# Reading the interface between a minibinder and a DUF424 protein

The target, a DUF424 domain-containing protein from Candidatus Woesearchaeota: MRLTKKELPGKRLLVTAIDAALAGRSFEEDDKVLDFSAGFFAGADATPDEIIAAVKLAHHAIVAGEKTIALVEEKIGLSSVKKIDGIPYAILVEA

The starting binder, 65 residues long: MRVLESDEEEYEHNLNLARKILKAFEKGDYSEEKLELARSSGSVRFKNPEVVRLWKKIIKILEEQ

Structure prediction before any mutation:
């Protein structure tokens, strides 16, 4: 799994966590695009624990891929998971 | 945090972020904050013409950085 984290001013954290197989790829279905083709999404290899710690601290997170979604559902829970071109994803924002 | 559940919520989120980012870029704000927000949030986009137009401009700017 790949993890991209960026700390912004005001201690806000942006997180993208994806299956490694999705890095460098783009998908589309109906009226939506899921696009990980930019080098920013290459990220770094990350353990399950690192992924969960980052998502829990995030102010904005995108999680995508069957392995990553299964992990986040198990450890944190997700109220909704959507798909684009068969790829599961979720967008998490501050309440 | 909460999950964006409806397509309407995702659409409004995507459009609002694109507008915020492009407005900042047009004012000359190319801070790492705005660049990273654009890179992160642009991974899920809608194909609606207004959204596509905004994200095309943003992505072109990102490629120039």
């Amino acid at each position: 799994m790949r993890l991209t984290k960026k700390e912004l001013p005001g201690k806000r954290l942006l997180v993208t966590a994806i299956d490694a197989a999705l890095a460098g790829r783009s998908f589309e279905e109906d009226d939506k695009v899921l696009d990980f083709s930019a080098g920013f999404f290459a990220g770094a290899d990350a353990t399950p624990d690192e992924i969960i710690a980052a998502v829990k601290l995030a102010h904005h997170a995108i999680v995508a891929g069957e392995k990553t979604i299964a992990l986040v559902e198990e450890k944190i829970g997700l109220s909704s998971v959507k798909k684009i071109d068969g790829i599961p994803y979720a967008i998490l924002v501050e309440a | 945090m909460r999950v964006l559940e409806s397509d309407e919520e995702e659409y409004e989120h995507n459009l609002n972020l694109a507008r915020k980012i492009l407005k900042a870029f047009e004012k000359g704000d190319y801070s790492e904050e705005k660049l990273e927000l654009a890179r992160s949030s642009g991974s899920v986009r809608f194909k609606n013409p207004e959204v596509v137009r905004l994200w095309k401009k943003i992505i072109k700017i990102l490629e120039e950085q």

The site spans several target strands and their neighboring loops. The binder's N-terminal tail runs along target I91 and V93, while its first helix faces target K32 and K82. Its second helix lies across a largely nonpolar patch that includes target L8, L14, F36, F40 and F41, then leads into a short strand that pairs with the target backbone around V33.

All structures and effects on binding described here come from computation, and none has been measured. Each round makes substitutions in the template, meaning the best design so far.

## Round 1

E33->K and K47->P make the modelled interaction much weaker. In the template, binder E33 forms a salt bridge with target R12, while binder K47 forms one with target E28 and hydrogen-bonds to the backbone of target D30 and D31. The variant cannot be placed reliably, so its contacts are unknown. Plausibly, lysine repels the arginine, while proline, lacking both a charge and a backbone NH, disrupts the pairing.

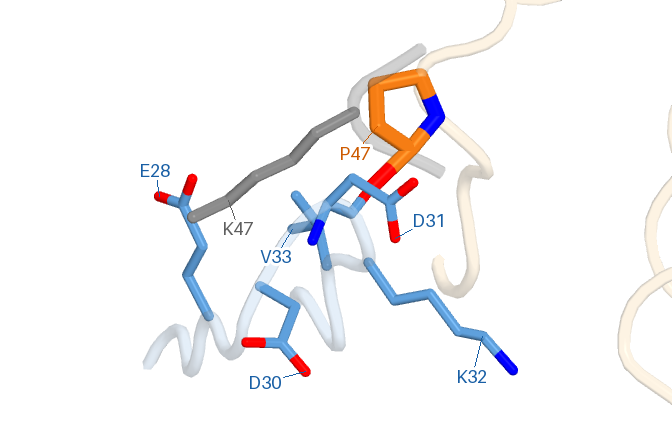
K47->P near target E28, D30 and D31, with the old side chain gray, the new one orange and target residues blue. Each close-up shows one of several predicted models, with close polar atoms joined by dashes; the discussion ignores those that don't recur across predictions.

## Round 2

With S6->Y and E10->Y, the modelled interaction gets weaker. Binder E10 forms salt bridges with target K32 and K82 and a hydrogen bond with target Y89, whereas tyrosine here only rests against target I91. Binder position 6 also loses its backbone hydrogen bond to target K82. Aromatic bulk seems a poor exchange for these polar links, though either substitution could be responsible.

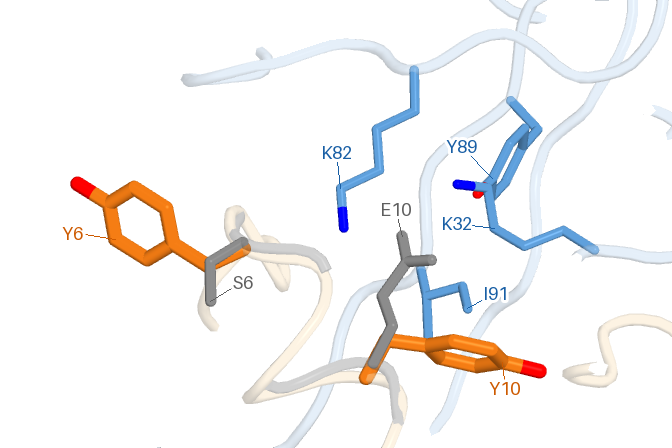
E10->Y and S6->Y with target K32, K82, Y89 and I91.

## Round 3

E33->D and K47->D weaken the modelled interaction. Binder D33 still touches target L8 and P9, but the shorter acid loses the salt bridge to target R12. Binder D47 keeps the backbone pairing with target D31 while losing the links to target E28, D30 and V33. An acid probably sits poorly beside this already acidic loop.

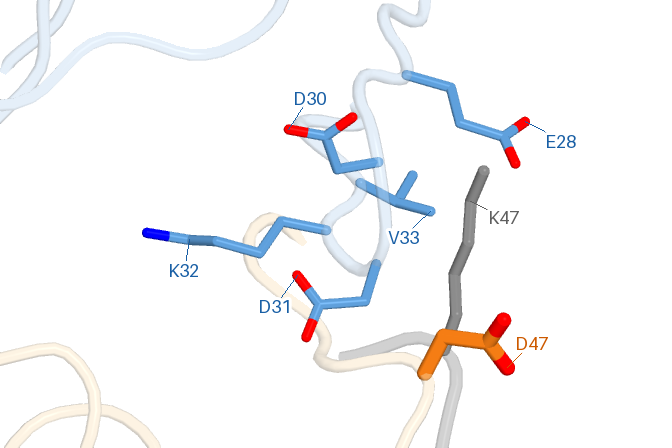
K47->D beside target E28, D30, D31 and V33.

## Round 4

E5->K and S43->A make the modelled interaction stronger, and both enter the template. Like serine, binder A43 pairs with the backbone of target D35 and lies against target F36 and F41. Alanine may suit those rings better, and it also favors a helix. Binder K5 gives up a hydrogen bond to target S79 but stays against target S80. Elsewhere, binder E36 gains a salt bridge with target K6. Neither substitution can be credited alone.

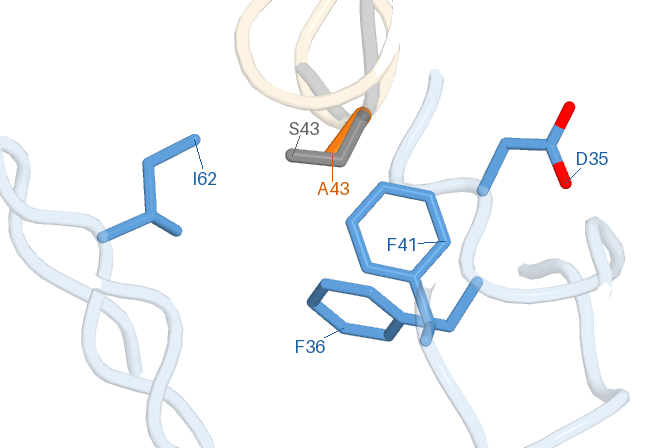
S43->A among target D35, F36, F41 and I62.

## Round 5

After L4->M and E10->D, the modelled interaction is much weaker. Binder M4 retains leucine's contacts with target I91 and V93 and adds a backbone hydrogen bond to target K82. Binder D10 forms its salt bridge with target K82 instead of K32 and no longer packs against target Y89, although that hydrogen bond survives. Both changes look conservative, but aspartate's shorter reach may be costly.

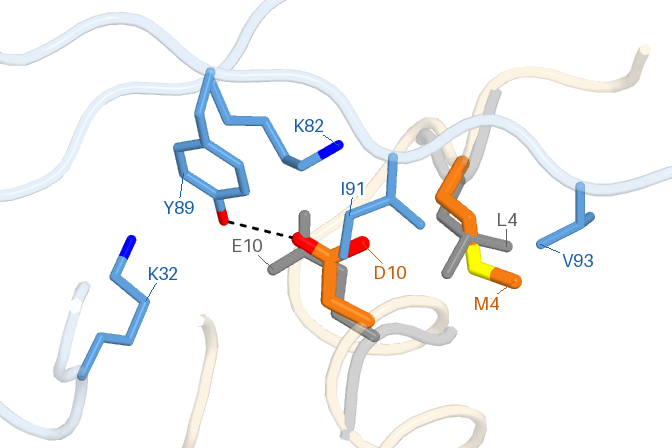
E10->D and L4->M with target K32, K82, Y89, I91 and V93.

## Round 6

E33->K and F46->K sharply weaken the modelled interaction. In the template, binder E33 touches target L8, and binder F46 lies against target D31 and K32. No dependable arrangement emerges for the variant. This repeats round 1 and casts suspicion on the shared E33->K, but replacing a ring with a positive charge beside target K32 could also hurt.

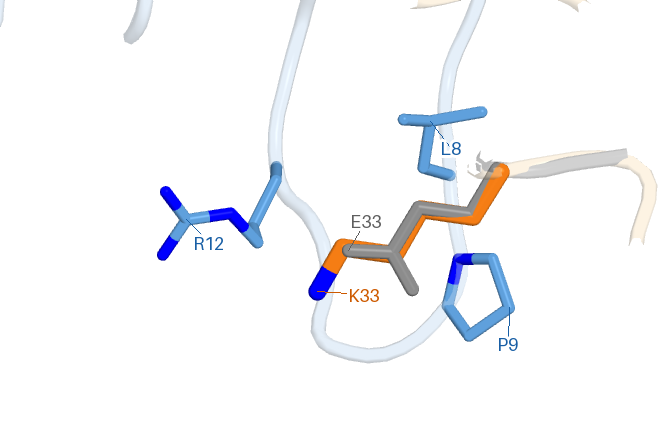
E33->K near target L8, P9 and R12.

## Round 7

R39->K with S40->D gives a weaker modelled interaction. Binder position 39 touches target F40 with either side chain, while binder position 40 shifts its contact from target F40 to L14. One likely cost is bringing a carboxylate, which prefers water, against a nonpolar surface.

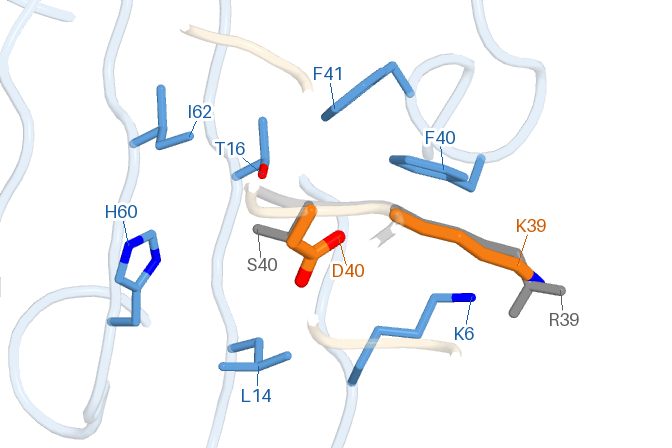
S40->D and R39->K with target L14, F40 and their neighbors.

## Round 8

L37->I and N48->S strengthen the modelled interaction and are carried forward. Binder position 37 moves its contact from target L14 to L8, and binder position 48 loses a glancing touch with target D31. Elsewhere, target K82 gains a salt bridge from binder E10 and a backbone hydrogen bond from binder S6. Isoleucine's different branching may seat the helix better, but the serine could contribute too.

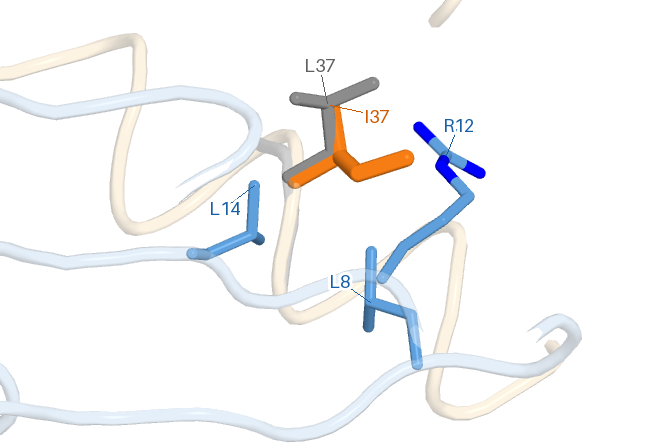
L37->I beside target L8, R12 and L14.

## Round 9

N16->S and K27->S leave the modelled interaction about the same, so the template stays. Both positions lie in the binder's first helix, and neither makes lasting contact with the target before or after, which probably explains the tolerance.

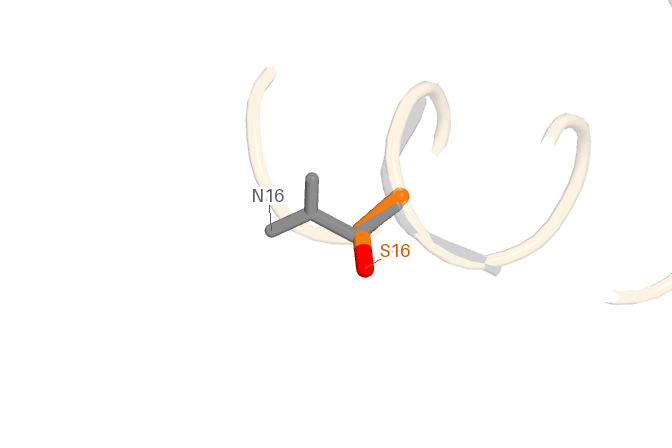
N16->S, with no target residue near enough to draw.

## Round 10

With M1->E and D7->Q, the modelled interaction becomes much weaker. Binder M1 nestles among target A58, H59, L92 and V93, but glutamate finds no stable contact on this largely nonpolar surface. Binder Q7 replaces salt bridges to target K32 and K82 with a hydrogen bond to K32. Lost packing and lost charge pairing are both credible causes.

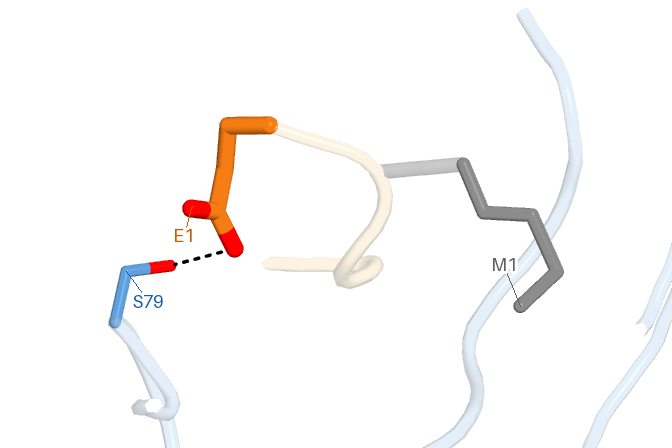
M1->E with target S79, the old binder overlaid on the new pose.

## Round 11

L4->T and K5->E make the modelled interaction weaker. Binder T4 keeps the contacts with target I91 and V93, though it offers them less nonpolar surface. Binder E5 now only grazes target S80 and K82, losing the backbone hydrogen bond to the latter. This reverses part of round 4, but the accompanying threonine prevents a clean test of lysine's value.

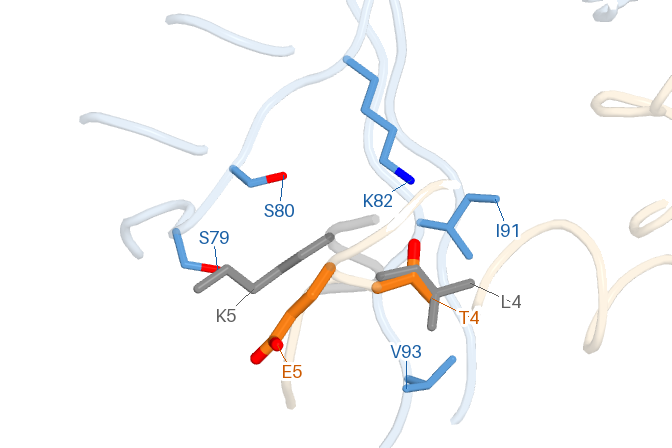
L4->T and K5->E along target S80, K82, I91 and V93.

## Round 12

E10->Y and K47->R yield a weaker modelled interaction. Binder R47 reproduces lysine's contacts. Binder Y10 lies against target K82, Y89 and I91 and hydrogen-bonds to the backbone of I91, but it has no salt bridges to target K32 and K82. As in round 2, the missing negative charge is a reasonable suspect.

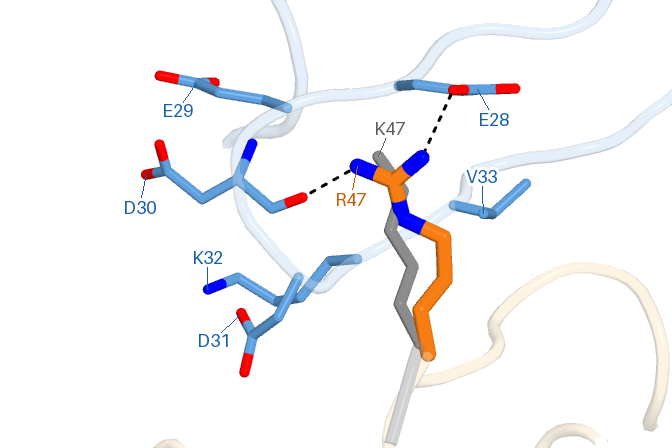
K47->R beside target E28, D30, D31 and V33.

## Round 13

After D7->E and E36->L, the modelled interaction is essentially unchanged, and neither is kept. Binder E7 preserves the salt bridges to target K32 and K82, although it approaches the like-charged target D31. Binder L36 trades a salt bridge with target K6 for added packing against target L8. Each change may be neutral, or their effects may cancel.

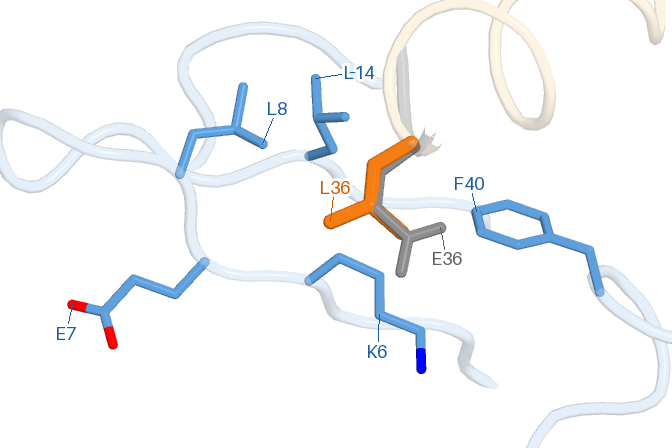
E36->L near target K6, L8, L14 and F40.

## Round 14

S40->D and K47->R greatly weaken the modelled interaction. Binder D40 keeps serine's contact with target F40, adds target L14, and hydrogen-bonds to target T16 and H60. Binder R47 retains its polar links but loses packing against target E28. The new hydrogen bonds may not repay the cost of stripping water from aspartate. Both substitutions have appeared in weaker variants before, however, so the cause remains uncertain.

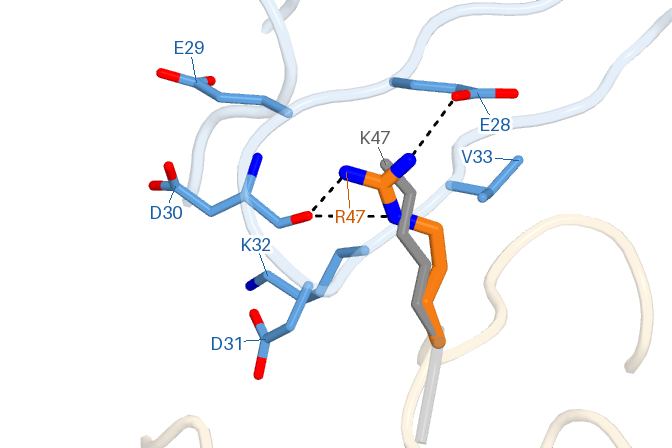
K47->R with the target segment from E28 to V33.

## Round 15

With E36->N and V51->S, the modelled interaction gets stronger, and this variant becomes the template. Binder N36 loses the salt bridge to target K6 but still touches it, and now meets target F40 as well. A small, neutral amide may fit well between them. Binder position 51, in the third helix, has no persistent target contact either way, so contacts cannot explain any part it plays.

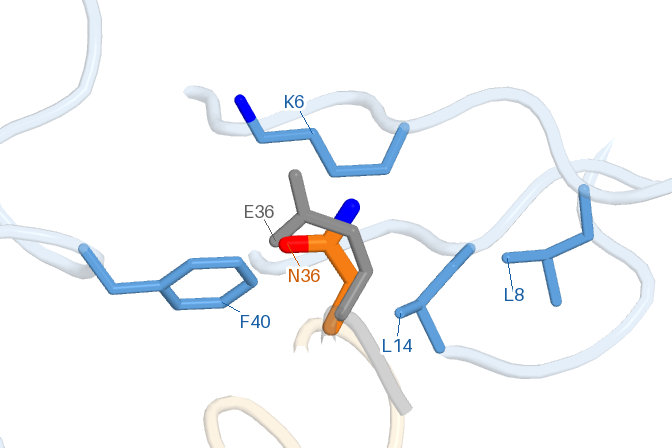
E36->N among target K6, L8, L14 and F40.

## Round 16

E10->D and S40->K leave the modelled interaction much weaker. Binder D10 pairs with target K82 but loses target K32, Y89 and I91. Binder K40 leaves target F40 and extends toward target V15, H60, A61 and I62, while the binder's tail shifts along its partner strand. A shortened acid and a long, charged side chain in mostly nonpolar surroundings could each disturb the fit.

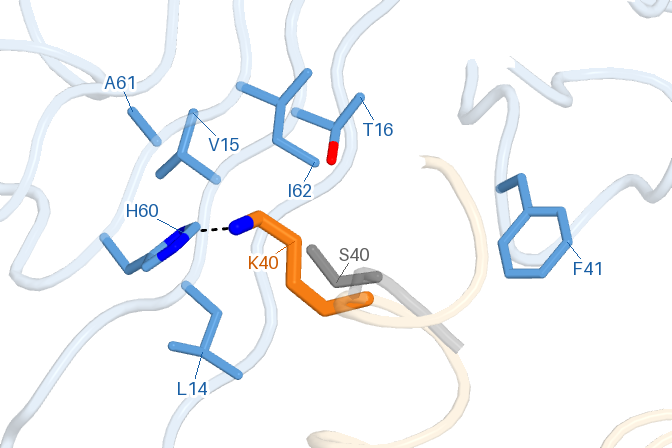
S40->K with target L14, V15, H60, A61 and I62.

## Round 17

E10->R together with E33->Y makes the modelled interaction far weaker. Binder R10 still lies against target Y89 and I91, but it loses the salt bridge to target K32 and brings positive charge close to target K82. Binder Y33 keeps target L8 while losing target P9 and the salt bridge to R12. Both changes remove an acid facing a basic residue, which probably accounts for the decline.

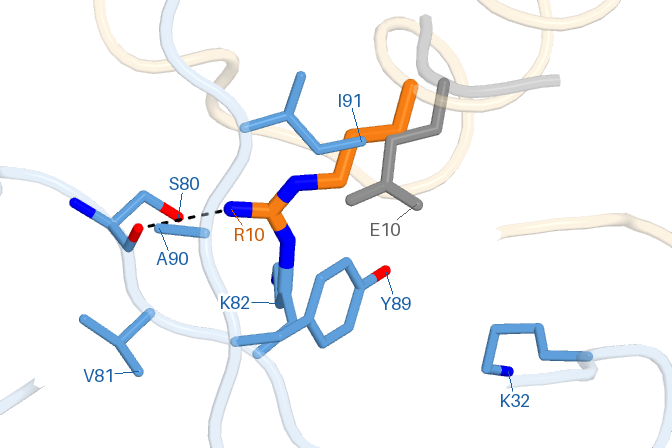
E10->R near target K32, K82, Y89 and I91.

## Round 18

D7->Q and A43->I produce a much weaker modelled interaction. Binder Q7 loses the salt bridges to target K32 and K82 and merely brushes K82. Binder I43 keeps target D35 and F36 but exchanges target F41 for T16 and I62. Nearby, binder N36 loses target F40 and binder S40 loses target L14, suggesting that the added bulk displaces the helix. D7->Q also appears in round 10, so isoleucine need not be the main cause.

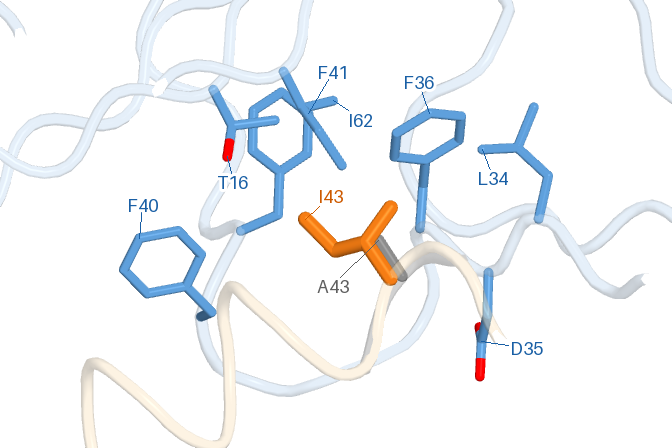
A43->I among target T16, D35, F36, F41 and I62.

## What the predictions favor

The best design is the template from round 15, whose modelled interaction is much stronger than the starting binder's. It carries E5->K, E36->N, L37->I, S43->A, N48->S and V51->S.

Its sequence: MRVLKSDEEEYEHNLNLARKILKAFEKGDYSEEKLNIARSSGAVRFKSPESVRLWKKIIKILEEQ

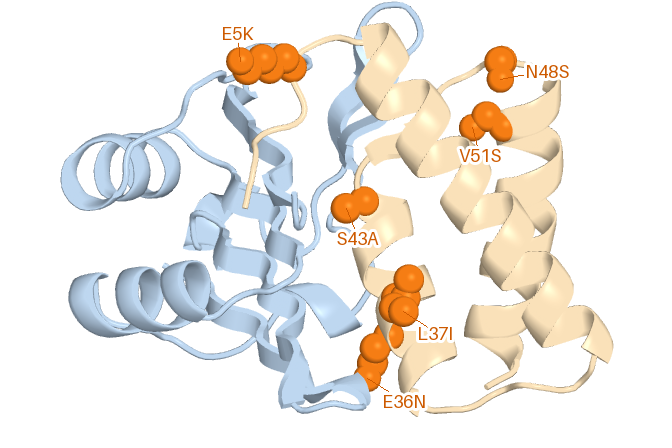
The whole final complex, with the target pale blue, the binder pale orange and side chains that differ from the start as orange spheres.

Because the substitutions come in pairs, preferences at single positions are inferences. The most consistent is for acids facing the target's basic residues. The predictions favor glutamate at binder position 10, beside target K32, K82 and Y89, where every variant with aspartate, tyrosine or arginine fares worse. Binder position 7 appears to accept either acid but not glutamine, and position 33 does best with glutamate near target R12.

Along the binder's second helix, the predictions favor compact, uncharged side chains against the target's leucines and phenylalanines: N36, I37, S40 and A43. In the tail, they favor nonpolar M1 and L4 against the target strand from I91 to V93, followed by binder K5. Backbone pairing through binder positions 2, 4, 43, 45 and 47 appears to hold these pieces in register, with binder K47 supplying a positive charge for target E28.

The changes to avoid, by these predictions, are removing or reversing the binder's charges at 7, 10 and 33, making positions 1 or 4 polar, adding either charge at 40 or bulk at 43, and putting proline or an acid at 47.